Hcp1 from Winslowiella belongs to a family of type VI secretion system proteins known for forming hexameric rings. The site addressed here by a nanobody comprised a helix, neighbouring strands and their flanking loops.

Target sequence: MNTDIYMKIDNIQGESQDANHKGWIKVSSFNWGATQPANINVGGGGGTGRVQYQDLQVHAEVDKATPAIMRYLSNGKHINKVELSACHASDGQIEYLRITLEEVLITGASYNGTSHTDKIGMSYKFQAAKVGQQYWELMANGGKGPETASGWHIKENRET

Starting nanobody: EVQLVESGGGLVQPGGSLRLSCAASGVTSEVLLMGWFRQAPGKGREFVATHLGFGSIDRTNYADSVKGRFTISRDNAGNSVYLQMNSLRAEDTAVYYCLFVLVSDDDEDSVDIYWGQGTQVTVSS

Structure prediction before any mutation:
Amino acid sequence: MNTDIYMKIDNIQGESQDANHKGWIKVSSFNWGATQPANINVGGGGGTGRVQYQDLQVHAEVDKATPAIMRYLSNGKHINKVELSACHASDGQIEYLRITLEEVLITGASYNGTSHTDKIGMSYKFQAAKVGQQYWELMANGGKGPETASGWHIKENRET
Amino acid sequence: EVQLVESGGGLVQPGGSLRLSCAASGVTSEVLLMGWFRQAPGKGREFVATHLGFGSIDRTNYADSVKGRFTISRDNAGNSVYLQMNSLRAEDTAVYYCLFVLVSDDDEDSVDIYWGQGTQVTVSS
């Protein structure tokens, strides 16, 4: 099953012409996750630690968003929101995963090419103070199913 | 008009060294990325090295096959990029192309991509 992935970064214009994602950034792949380390030190409640989210890493081709992304990386200014949307490519592009980052810093950019690419690839990294995800399964009638969602406020180490 | 001219290619024995140069003329906008790619006969174009130099960012990236042997650099004015190639091997034989990616101020934050004409590197005993 093919997946279409798009990213929207507040105040940054991409090149997508997709009817549901006009002006978004087309994404070829992403990597994102979280861990919670165990803490067994003396004195406190053992076995608890803060949830650590790894940076969202996104692979996309150089496009008109690239200079703006690089400017934010250079100046270190926060971005209010970054959204990543993964859709089933068939039957009207039904979204099945949404990742939302808030209070975002762009923390990395690098060239990411392959041995046979005829396009220029970039890898971008994002850190956020607040993260959330939403998931919808595809229903038998082809519609979007009930939402499953989770969120975490990283700076405050609490569920949102 | 932006034009890129590569030089420094040639025939060299295995283990030898070459230094490629790429000079850009007509550059009036900010450079985002400089790099080197190569194409061996019958193969697609392959990434070799890039220098991402924009604002405070100064990062290099190398293909695994050339790490430790090749070094990308640029002049202080930023209009030339170089590739120092050491410990050359037969598999390094290819046409080498330089790449400049510029930020255009004339349009809605557009990016303009320029390739050089290529310079032949041949590694043969």

Residues are numbered sequentially along each chain, not by an antibody scheme. At the start, the nanobody's CDRs met the target helix around Pro67, Met70 and Arg71, while its framework covered target Tyr111. All structures and outcomes below were computed, and none rests on a binding measurement.

## Trial 1: L52M

Leu52 in CDR2 lay against target Met70 and Ala109. With methionine in its place, predicted affinity was far lower than for the starting design. No reliable binding pose emerged, perhaps because a longer, more flexible side chain fitted poorly between helix and strand.

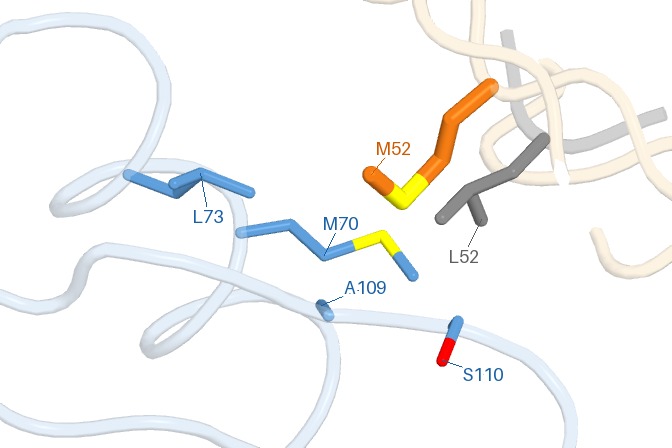
L52M, with the old side chain in gray, the new one in orange and target Met70, Leu73, Ala109 and Ser110 in blue. Here and below, any dashes link polar atoms that lie close in one sampled model; the description keeps to bonds found in a majority of the models.

## Trial 2: L32I

In CDR1, Leu32 contacted Thr66 and Met70 of the target helix. Its mutation to isoleucine was expected to hurt, and the starting design was kept. The variant could not be placed with confidence; branching nearer the backbone may have been awkward in this sequence background.

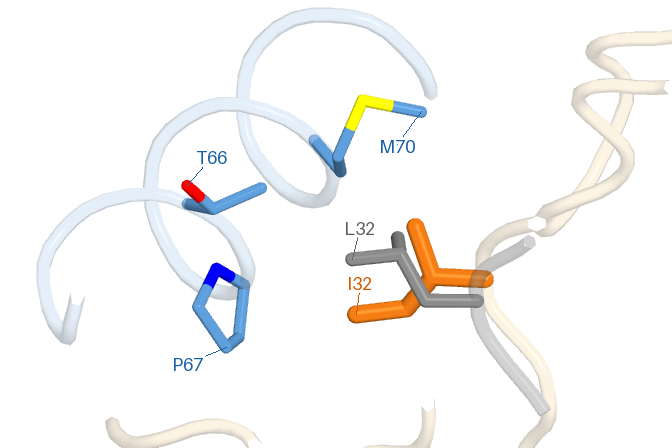
L32I beside target Thr66, Pro67 and Met70.

## Trial 3: L33I

The adjacent Leu33, which only grazed target Tyr111 and Ile120, was also changed to isoleucine. By the model, this variant was much less likely to bind. It had no dependable pose, and leucine's marginal contacts did not explain so large an effect.

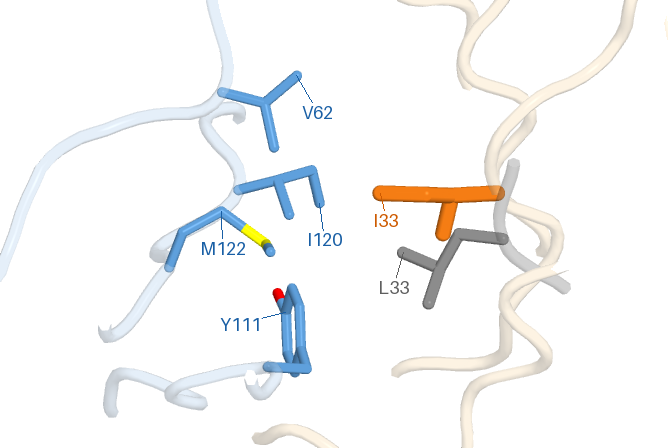
L33I with target Val62, Tyr111, Ile120 and Met122.

## Trial 4: L52I

Isoleucine replaced the CDR2 leucine that rested on target Met70 and Ala109. The mutation was predicted to strengthen binding, giving a new best design so far.

Ile52 now packed against target Ser110, as did nanobody Arg59, which lost its hydrogen bond to the target backbone at Ala109. Nanobody Leu32 exchanged target Thr66 for Pro67. Given the methionine result, a compact, β-branched side chain probably suited the strand surface and let the loops settle differently.

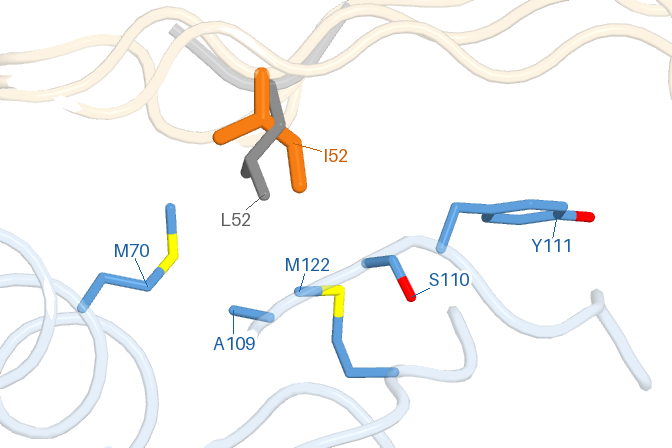
L52I among target Met70, Ala109, Ser110, Tyr111 and Met122.

## Trial 5: G55R

On the L52I background, arginine was introduced at Gly55, a CDR2 residue scarcely in contact with target Ser74. Predicted affinity was higher, and G55R was carried forward.

Arg55 lay against target Arg71 and Ser74, while a hydrogen bond between the backbone of nanobody Ser56 and target Ser74 disappeared. Since two arginines offer no charge complementarity, the gain more plausibly came from the long side chain covering the end of the helix.

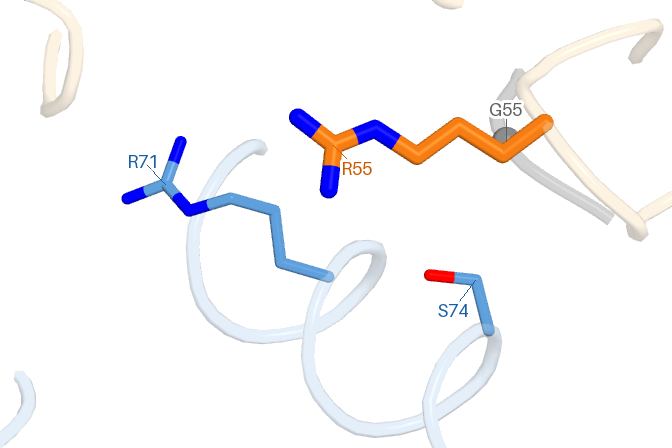
G55R next to target Arg71 and Ser74.

## Trial 6: F54V

Phe54 in CDR2, which covered target Met70 and Arg71, was reduced to valine. Relative to L52I/G55R, this was predicted to weaken binding greatly. No convincing complex was obtained, suggesting that the broad aromatic ring was needed to span those long target side chains.

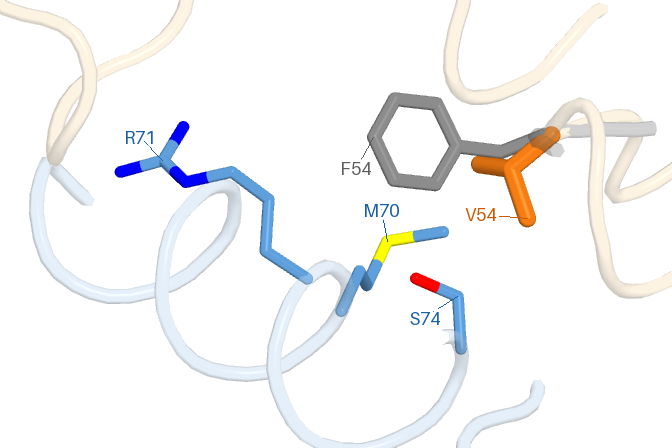
F54V laid onto the earlier design's pose, with target Met70, Arg71 and Ser74.

## Trial 7: I57K

Lysine was substituted for Ile57, the CDR2 residue touching target Met70, Leu73 and Ser74. The change was expected to hurt severely. The binding pose became uncertain, and a likely cause was the cost of burying a charge against a mostly nonpolar patch.

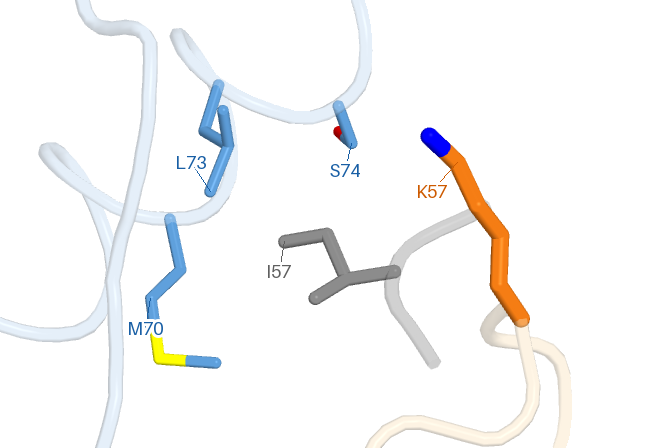
I57K superimposed on the earlier design's pose, near target Met70, Leu73 and Ser74.

## Trial 8: S110M

The nanobody's own Ser110, in CDR3, lightly brushed target Lys64 and Pro67. Methionine here made the design far less likely to bind, by the model. No trustworthy pose was found, possibly because the loop needed a small or polar residue at this point.

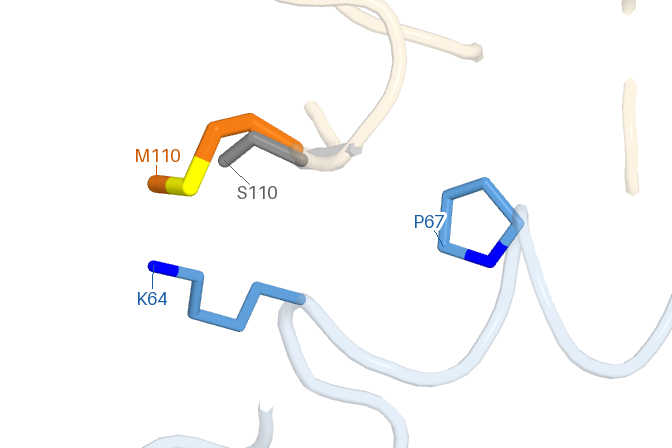
Nanobody mutation S110M with target Lys64 and Pro67.

## Trial 9: L32V

In the best design so far, Leu32 sat against target Pro67 and Met70. Shortening it to valine left predicted affinity much lower. The model did not settle on an interface; valine may have been too small to fill the space against the helix.

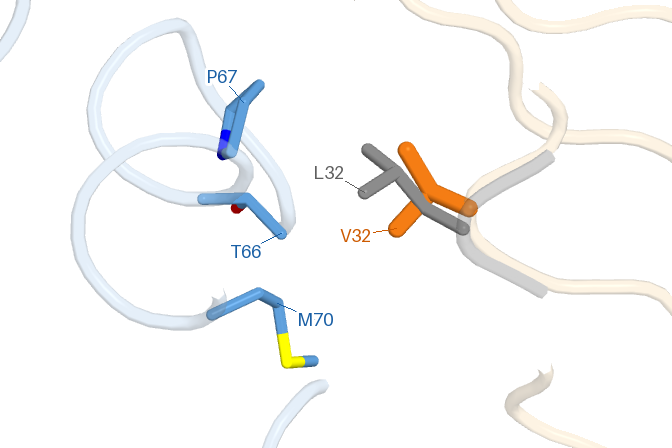
L32V facing target Thr66, Pro67 and Met70.

## Trial 10: V111A

Val111 in CDR3 contacted target Val62, Asp63 and Pro67. Trimming it to alanine was predicted to weaken binding, so valine stayed. Ala111 reached only Pro67. Nanobody Ile113 picked up a contact with target Val62, but this apparently did not compensate for the missing methyl groups.

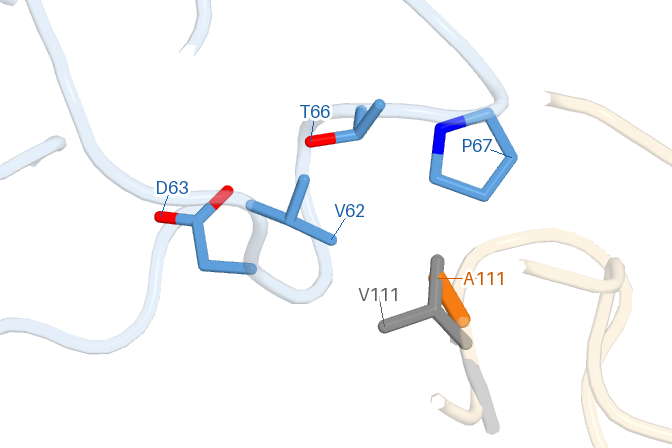
V111A alongside target Val62, Asp63, Thr66 and Pro67.

## Trial 11: L32F

Phenylalanine took the place of nanobody Leu32, which bore on target Pro67 and Met70. The model rated this variant much less likely to bind than L52I/G55R and gave it no reliable pose. Together with the valine result, this suggested a narrow size tolerance, with the ring probably crowding the helix.

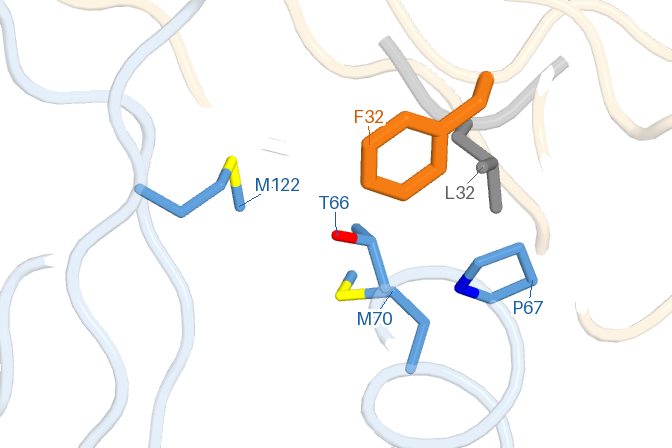
L32F with target Thr66, Pro67, Met70 and Met122.

## Trial 12: S110I

Nanobody Ser110, just within reach of target Lys64 and Pro67, was mutated to isoleucine. Predicted affinity was far lower, and the complex could not be modelled confidently. Both a flexible and a branched hydrophobic residue had now fared badly, supporting the inference that serine's size or polarity mattered to CDR3.

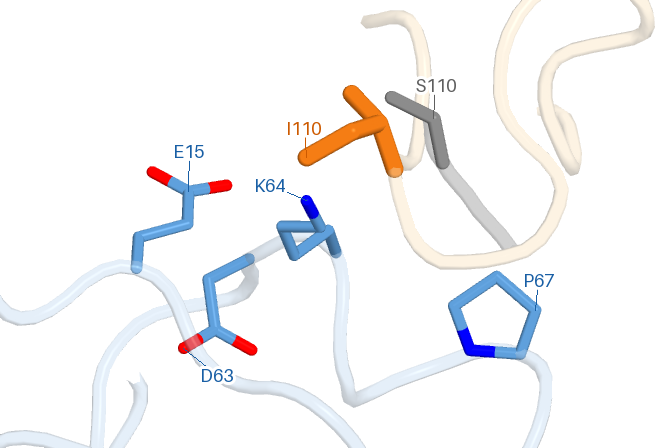
S110I placed on the earlier design's pose, with target Glu15, Asp63, Lys64 and Pro67.

## Trial 13: L32I

The mutation from trial 2 was made in the L52I/G55R design, where Leu32 touched target Pro67 and Met70. Here it was expected to help, and it joined the best design so far.

Ile32 contacted target Thr66 and Pro67, and nanobody Leu33 came to rest on target Tyr111. Nanobody Ser56 lost a hydrogen bond to the backbone of target Ser74. Unlike valine or phenylalanine, isoleucine preserved leucine's volume. Its different shape seemingly became useful only after the CDR2 mutations had adjusted the interface, although their separate roles in the reversal were not tested.

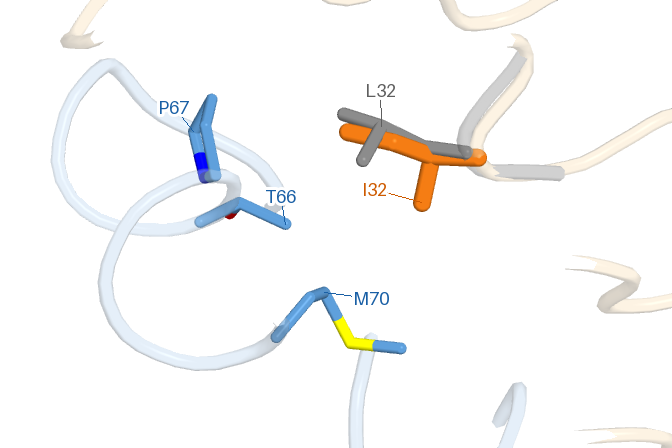
L32I against target Thr66, Pro67 and Met70.

## Trial 14: V103R

Val103 in CDR3, which leaned on target Pro67, became arginine. This was predicted to weaken binding sharply, and no credible pose remained. Arginine probably disrupted a close nonpolar contact, and it may also have been repelled by nearby target Arg71.

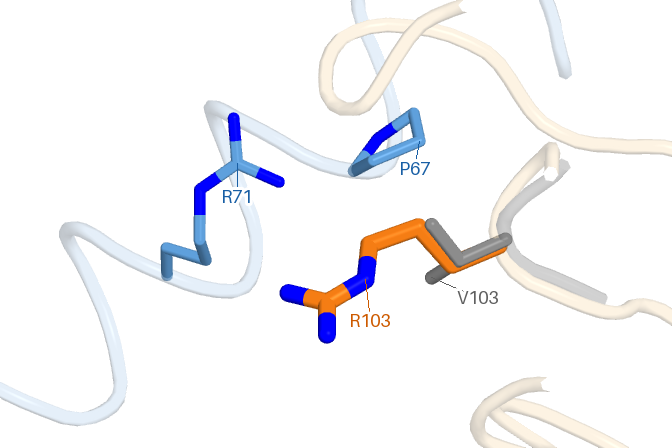
V103R overlaid on the earlier design's pose, beside target Pro67 and Arg71.

## Trial 15: E30G

Glu30 in CDR1 had no persistent contact with the target. Replacing it with glycine was expected to hurt greatly, and the mutation was dropped. Gly30 likewise made no lasting contact, while framework Glu46 gained one with target Ser115. These contacts did not account for the result, though glycine may have made CDR1 too flexible.

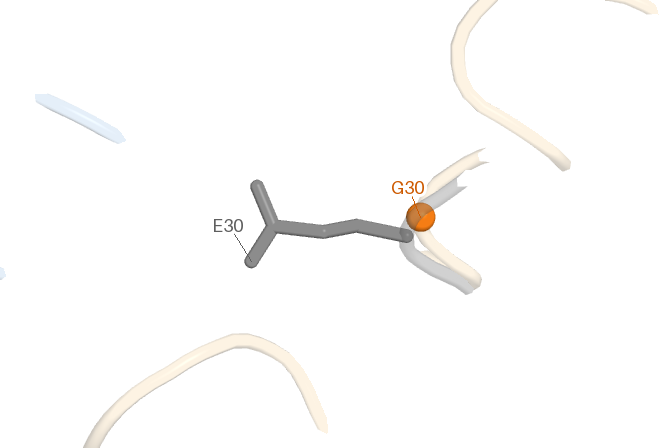
E30G, with no target residue close enough to be drawn.

## The resulting design

The best design overall was L32I/L52I/G55R, whose predicted affinity was far higher than that of the starting nanobody and whose interface was modelled with confidence.

Final sequence: EVQLVESGGGLVQPGGSLRLSCAASGVTSEVILMGWFRQAPGKGREFVATHIGFRSIDRTNYADSVKGRFTISRDNAGNSVYLQMNSLRAEDTAVYYCLFVLVSDDDEDSVDIYWGQGTQVTVSS

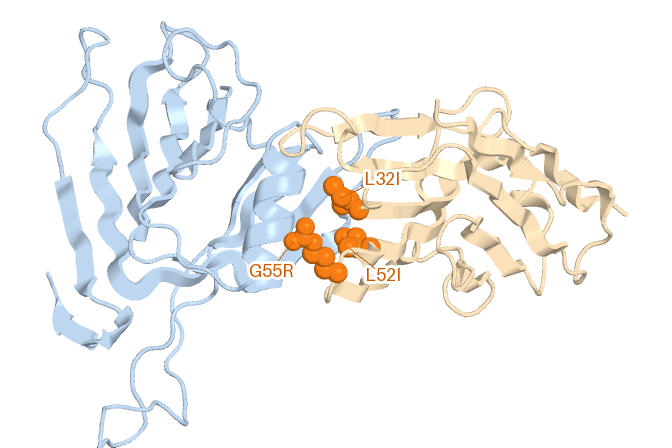
The whole final complex, with the target in pale blue, the nanobody in pale orange and the L32I/L52I/G55R side chains as orange spheres.

Along the target's strands and loops, nanobody Leu33, Phe37, Phe47 and Thr50 surrounded target Tyr111, and nanobody Leu99 and Trp115 covered target Ile120. Salt bridges joined nanobody Arg45 to target Asp118 and nanobody Asp109 to target Arg71. Of these nanobody positions only 33 was varied, with leucine preferred to isoleucine, so the importance of the others was inferred from structure alone.

Around the target helix, the predictions favored closely fitted nonpolar side chains on the nanobody: an aromatic ring at 54, isoleucine at 57, and valines at 103 and 111 against target Pro67. They also favored β-branched isoleucine at 52 against the strand, a long arginine at 55 over the helix end and, with those two present, isoleucine at 32. They argued against positive charge at 57 or 103, smaller residues at 54 or 111, a change of size at 32, methionine at 52, larger hydrophobic residues at 110 and glycine at 30.